Scientist: The target is an integron-associated effector binding protein domain-containing protein from Paenibacillus.

Target sequence: MNDRDNVNIREVLQVRSTYIETIRLIGFLGKRLEDQNELFPMLKSRMHEIPEKLSDKPCLTILPAGLAPFVGVEVTENDDVPEGMTSCTIPADEYMVFRFETKHIGSFWERICSEENQAYYGIDLAKPRFEMFTSELEAEGVVEWYIPRREDRKSV

Starting minibinder: SDEELVKELMDAALHSKVYIYRWFKGDDEKAEELEEILKKAKSNEEIKEYFENHPEKVLEIIKRN

Co-folded model of the target and the binder:
């Protein structure tokens, strides 16, 4: 089975750390991971209703409770939300950024959740994690996931 | 190999249909065609069944010039 073909995920990941300022999102929250397939079209169809966007590209956020997806767009402020939408605020924090070719998306999530890899990379999967979509990532066929750094590993 | 390509694209689609576009590196025509086919699938199991039952169609889309 292809899942037993042990791609060494550490050899296919480019990893860096960075500090990210607070990200304010307006969009749609799902209940379970598969709901994201509905949330992207919903956001696209109602993007014009969202004021003061910092980007027209979505941000996919995975909340740790139930792996609930939030699909939204970054805005200057998220206090005033259009009807039927909700807000999500990603805290300012230090993040580990995992960059890899799209073909590794399944292996990435399968392997990164192990206790060994969480400890090795110093990441905290009990906090929200996200990907900010960009034209550059799409053109290169690569993915960048931002996962909070574990508290005992942060630079300051 | 052809089998690996079909598997890679299936894995992307099962994660999220948005990653189909990423896998095709912004070739929107190919990604849109596959997404349109997959609209008939009402679950991840039906998506998987399509890839397993029609790898030749998936490969045609991938390899189209």
């Amino acid at each position: 089975m292809n899942d037993r073909d042990n791609v060494n995920i550490r050899e296919v990941l480019q990893v860096r750390s960075t500090y990210i300022e607070t990200i304010r999102l307006i969009g749609f929250l799902g209940k379970r991971l598969e709901d994201q397939n509905e949330l992207f079209p919903m956001l696209k169809s109602r993007m014009h209703e969202i004021p003061e966007k910092l980007s027209d590209k979505p941000c996919l956020t995975i909340l740790p409770a139930g792996l609930a997806p939030f699909v939204g767009v970054e805005v200057t402020e998220n206090d005033d939300v259009p009807e039927g939408m909700t807000s999500c605020t990603i805290p300012a924090d230090e993040y580990m950024v995992f960059r890899f070719e799209t073909k590794h998306i399944g292996s990435f999530w399968e392997r990164i959740c192990s206790e060994e890899n969480q400890a090795y990379y110093g990441i905290d999967l009990a906090k929200p994690r996200f990907e900010m979509f960009t034209s550059e990532l799409e053109a290169e066929g690569v993915v960048e996931w931002y996962i909070p750094r574990r508290e005992d590993r942060k630079s300051v | 190999s052809d089998e690996e390509l079909v598997k890679e694209l299936m894995d992307a689609a099962l994660h999220s249909k948005v990653y189909i576009y990423r896998w095709f590196k912004g070739d929107d025509e190919k990604a849109e065609e596959l997404e349109e086919i997959l609209k008939k699938a009402k679950s991840n199991e039906e998506i998987k069944e399509y890839f397993e039952n029609h790898p030749e169609k998936v490969l045609e889309i991938i390899k189209r010039n």

All structures and binding effects here are computed, so they are informed guesses rather than measurements.

In the first round, what's the binding outcome of V18L+R22D?

Colleague: A large predicted reduction, with no reliable placement on the target. In the starting design, V18 rests against the target's F40 and F133, while R22 forms a salt bridge with its E131. Aspartate may be repelled there, but either swap could be responsible.

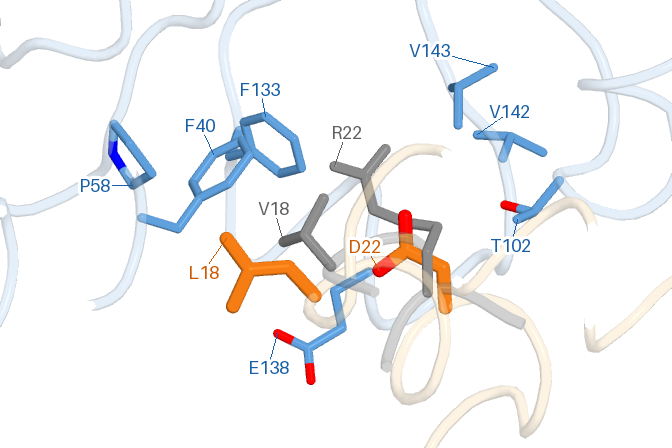
R22D and V18L near target F40, F133 and E138, with old side chains gray, new ones orange and target residues blue. Only one of the repeated predictions is pictured each time, with dashes for its possible hydrogen bonds; some don't hold up in repeat predictions, and the text doesn't count them.

Scientist: What's the likely effect of K17N+K25Y?

Colleague: Likely a large loss in binding, again without a dependable pose. K17 touches the target's N37 and hydrogen-bonds to it through the backbone, and K25 lies against target E140 and G141. Removing two positive charges may hurt on this acidic surface.

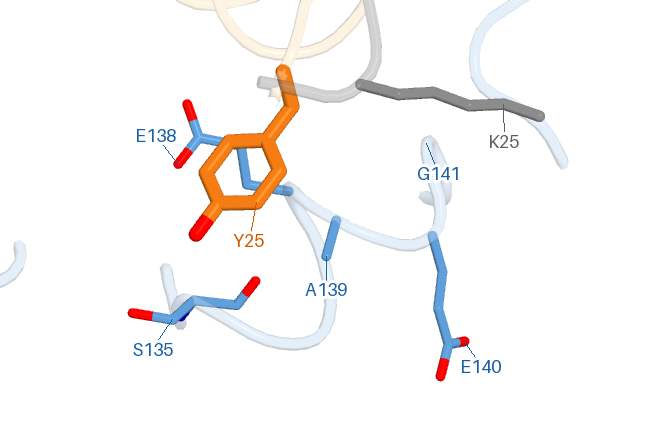
K25Y, overlaid on the earlier pose, near target E138, E140 and G141.

Scientist: Suppose A12L were introduced. What would happen to binding?

Colleague: It would probably weaken sharply. A12, in the first helix, only grazes the target's I105, yet leucine leaves the model unsure where the binder sits. I infer there is little room for a larger side chain.

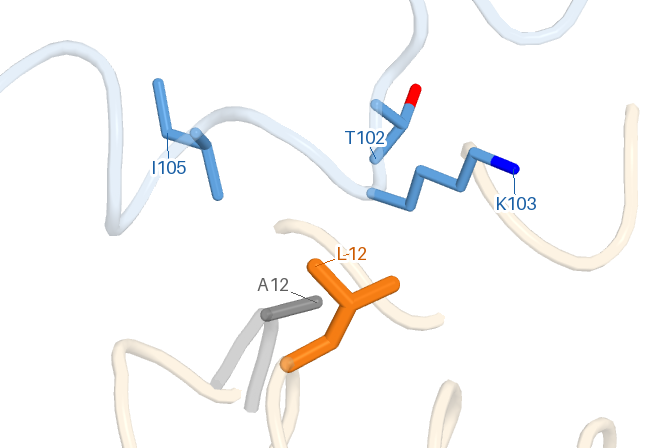
A12L beside target T102, K103 and I105.

Scientist: Is the binder worse after E8N+Y19K?

Colleague: Yes, it's predicted to bind far worse, with no convincing complex. E8 lies against the target's K103, while Y19 contacts its V143 and hydrogen-bonds to its E131 and W145. Lysine probably replaces that ring poorly, though E8N may contribute.

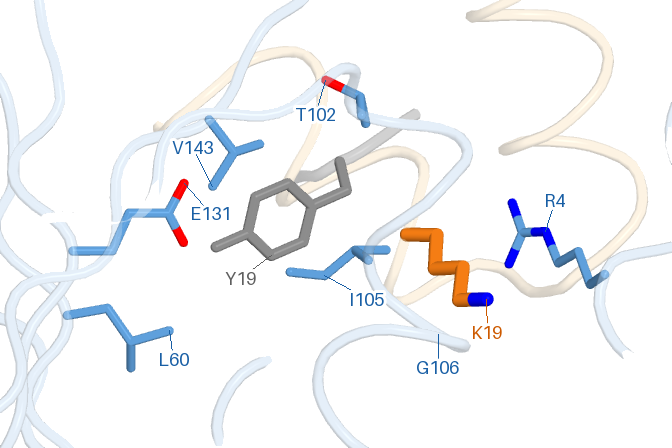
Y19K among target I105, E131 and V143.

Scientist: Is complex formation favored or disfavored by Y21R+R22N?

Colleague: Favored, in the prediction, so this becomes the current lead. On the second helix, Y21 hardly reaches the target's E138, whereas arginine forms a salt bridge with it. N22 gives up the bridge to target E131 but keeps contact with T102 and a hydrogen bond to the V142 backbone. The binder's Y19 also gains contacts with target T102, I105 and F133. Perhaps the shorter asparagine lets it settle in, but neither swap can take sole credit.

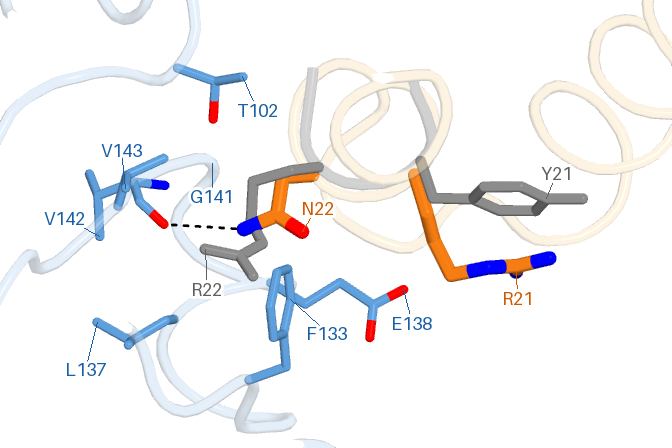
R22N and Y21R near target T102, E138 and V142.

Scientist: Could you tell me whether S16I+R21F makes it a weaker binder?

Colleague: Yes, much weaker than the current lead by prediction, and no clear pose emerges. S16, in a loop, hydrogen-bonds to the target's Q36, and R21 pairs with its E138. Neither greasy replacement can make those side-chain interactions, and isoleucine may crowd the loop.

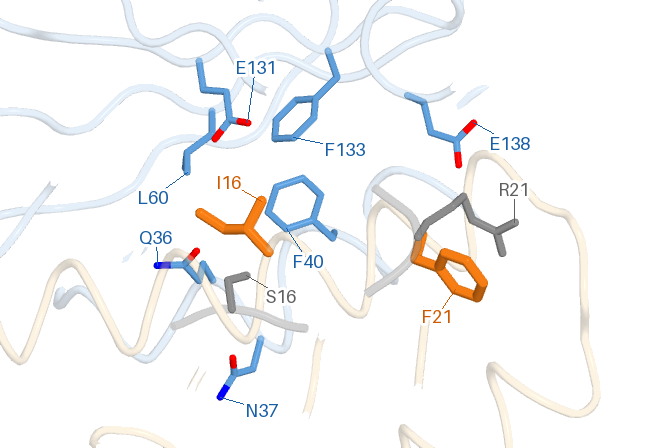
S16I and R21F with target Q36, N37 and E138.

Scientist: What's the binding outcome of E8H?

Colleague: A predicted reduction. In the current lead, E8 forms a salt bridge with the target's K103. Histidine still touches that lysine but lacks the negative charge, which plausibly explains the drop.

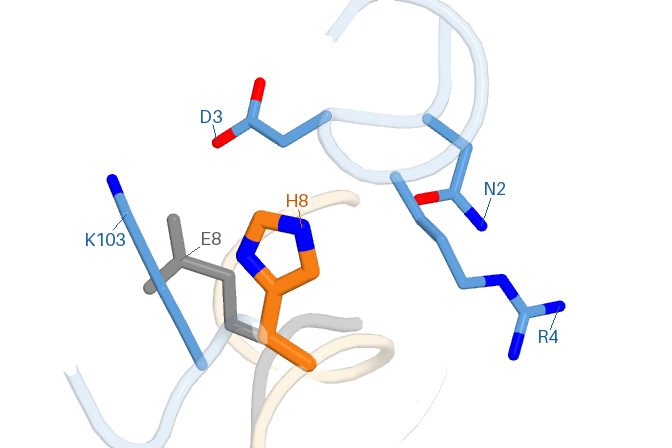
E8H beside target K103.

Scientist: What's the likely effect of Y19Q?

Colleague: Likely a large loss in binding. Glutamine keeps the hydrogen bond to the target's E131 and still touches its I105 and F133, but loses T102, V143 and the bond to W145. The binder's H15 picks up contacts, while its E8 salt bridge and S16 hydrogen bond disappear. A polar tip alone seems unable to replace a ring in this largely hydrophobic site.

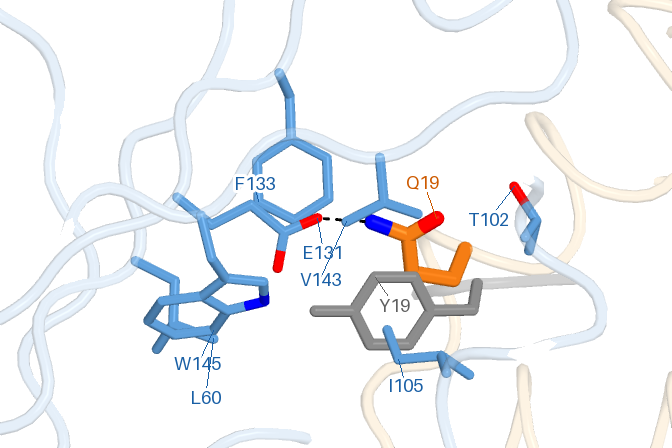
Y19Q among target I105, E131, F133, V143 and W145.

Scientist: Suppose we had A12G+H15L. What would happen?

Colleague: Binding would probably weaken greatly, and the model can't settle on an arrangement. H15 lies against the target's I105 and W109, and A12 brushes its T102 and I105. Leucine may fit less well than a flat ring, or glycine may loosen the helix.

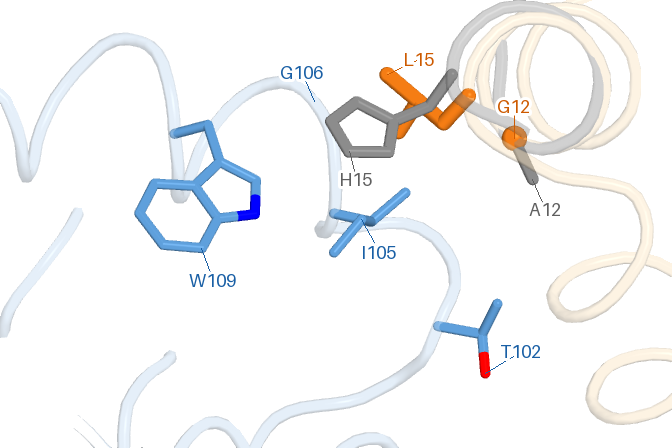
H15L and A12G, overlaid on the earlier pose, near target T102, I105 and W109.

Scientist: Is the binder worse after S16G than the current lead?

Colleague: No, it's predicted to bind better, and it becomes the current lead. Glycine gives up serine's hydrogen bond to the target's Q36 and only skims Q36 and N37. However, the binder's H15 now makes a backbone hydrogen bond to Q36, and its N44 makes one to target E34. Glycine's flexibility may let the loop sit better, apparently outweighing the loss of the E8 salt bridge and of Y19's contact with target T102.

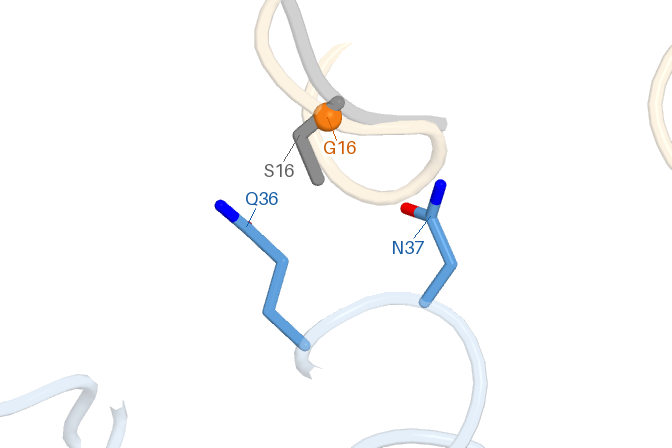
S16G beside target Q36 and N37.

Scientist: Is complex formation favored or disfavored by V18L+I47L?

Colleague: Strongly disfavored, according to the model. L18 still meets the target's F40 and F133, and position 47 still only grazes its N37. The binder's R21 now sits near target K44, a like charge, while G26 gains a backbone bond to target E138. These contacts don't readily explain so large a drop. V18L has fared badly with both partners, but never appears alone.

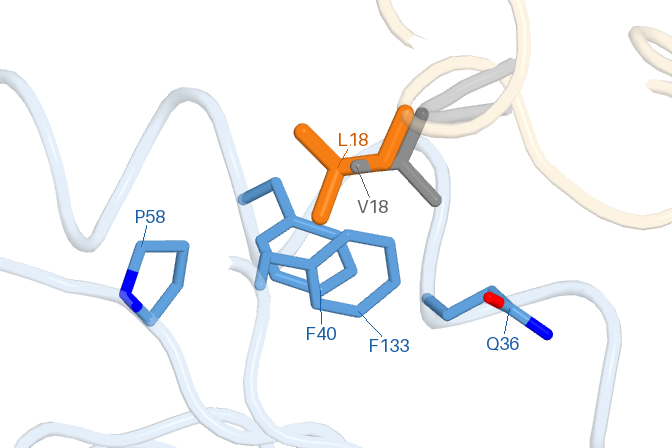
V18L against target F40 and F133.

Scientist: I wonder whether Y19R+S43T makes it a weaker binder.

Colleague: Yes, a far weaker one is expected, with no trustworthy pose. S43 is in a loop and scarcely meets the target's E34, whereas Y19 sits among its I105, F133 and V143. Arginine could in principle pair with target E131, but burying a charge there may cost too much. S43T could also contribute.

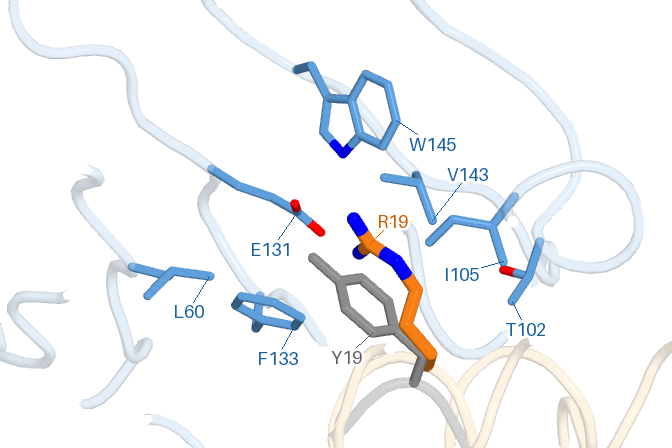
Y19R, overlaid on the earlier pose, among target I105, E131, F133 and V143.

Scientist: What's the binding outcome of N22H?

Colleague: No meaningful predicted shift, so N22 stays. Histidine keeps the contact with the target's T102 and the bond to its V142 backbone, and also reaches F133, L137 and E138. The shared hydrogen bond may matter more than the extra surface.

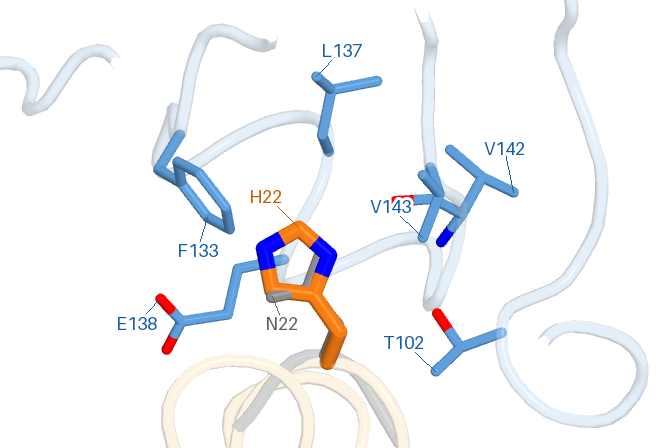
N22H near target T102, F133, L137, E138 and V142.

Scientist: What's the likely effect of K17L+K42R?

Colleague: Likely a large loss in binding, with the binder's position left uncertain. K42 has no lasting contact with the target, while K17 lies against its N37. That makes leucine at this polar spot the likelier cause, though it isn't isolated.

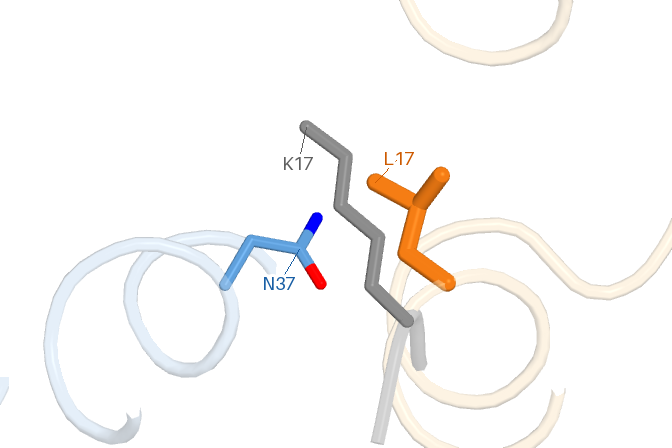
K17L beside target N37.

Scientist: Suppose Y19F+G26D were introduced. What then?

Colleague: Binding would probably fall steeply, and no firm pose is found. Phenylalanine keeps the ring but lacks the hydroxyl that bonds to the target's E131. G26 sits in a loop just beside target E138, where aspartate could be repelled. Either would plausibly hurt.

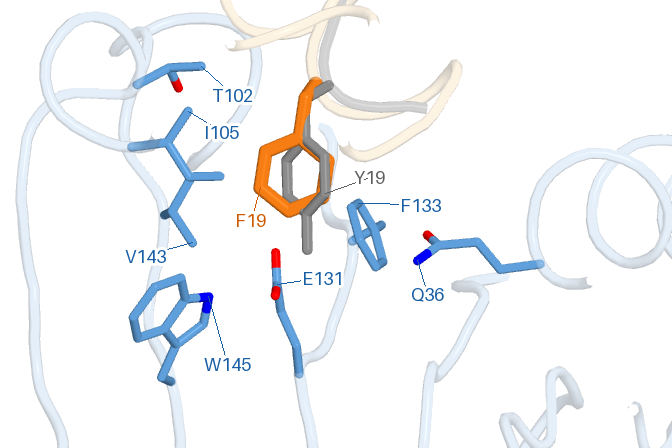
Y19F, overlaid on the earlier pose, near target E131, F133 and W145.

Scientist: Is the binder worse after K17R+K42G than the current lead?

Colleague: No, it's predicted to bind about the same, so the lead stands. R17 keeps both the contact and the backbone hydrogen bond with the target's N37, and G42 only brushes its E34. A long, positive side chain seems to suit position 17.

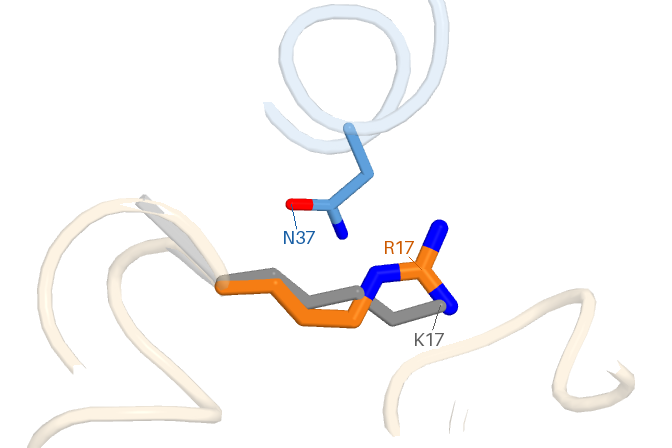
K17R beside target N37.

Scientist: Which design comes out best, and what does this target want?

Colleague: The best carries S16G+Y21R+R22N. It is predicted to bind far better than the start, with a confidently modelled interface.

Final sequence: SDEELVKELMDAALHGKVYIRNWFKGDDEKAEELEEILKKAKSNEEIKEYFENHPEKVLEIIKRN

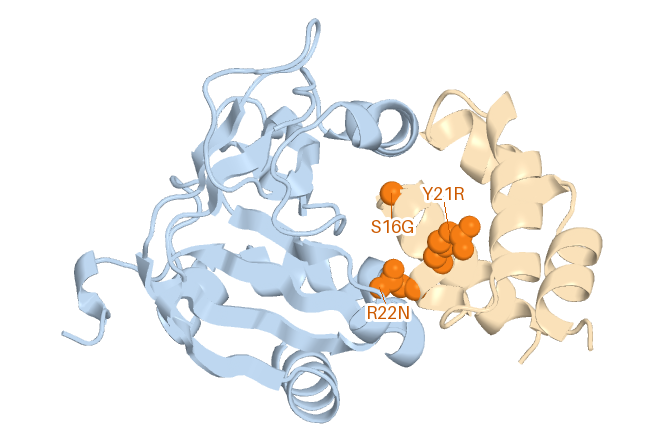
The final complex, with the target pale blue, the binder pale orange and side chains that differ from the start as orange spheres.

Colleague: The predictions favor tyrosine at binder position 19, its ring against the target's I105, F133 and V143 and its hydroxyl bonded to E131. Around it, they support keeping V18 against target F40 and F133, and H15 against target I105, W109 and W145, although those were only changed in pairs.

They favor glycine at 16, lysine or arginine at 17, and asparagine or histidine at 22 to bond with the target's V142 backbone. Arginine at 21 beside target E138 and glutamate at 8 beside target K103 offer complementary charge, though neither salt bridge persists in the final model.

The clearest things to avoid are bulk at 12 and losing the ring at 19. Less certainly, the predictions argue against greasy side chains at 16 and 17, and against adding negative charge near the target's E131 and E138.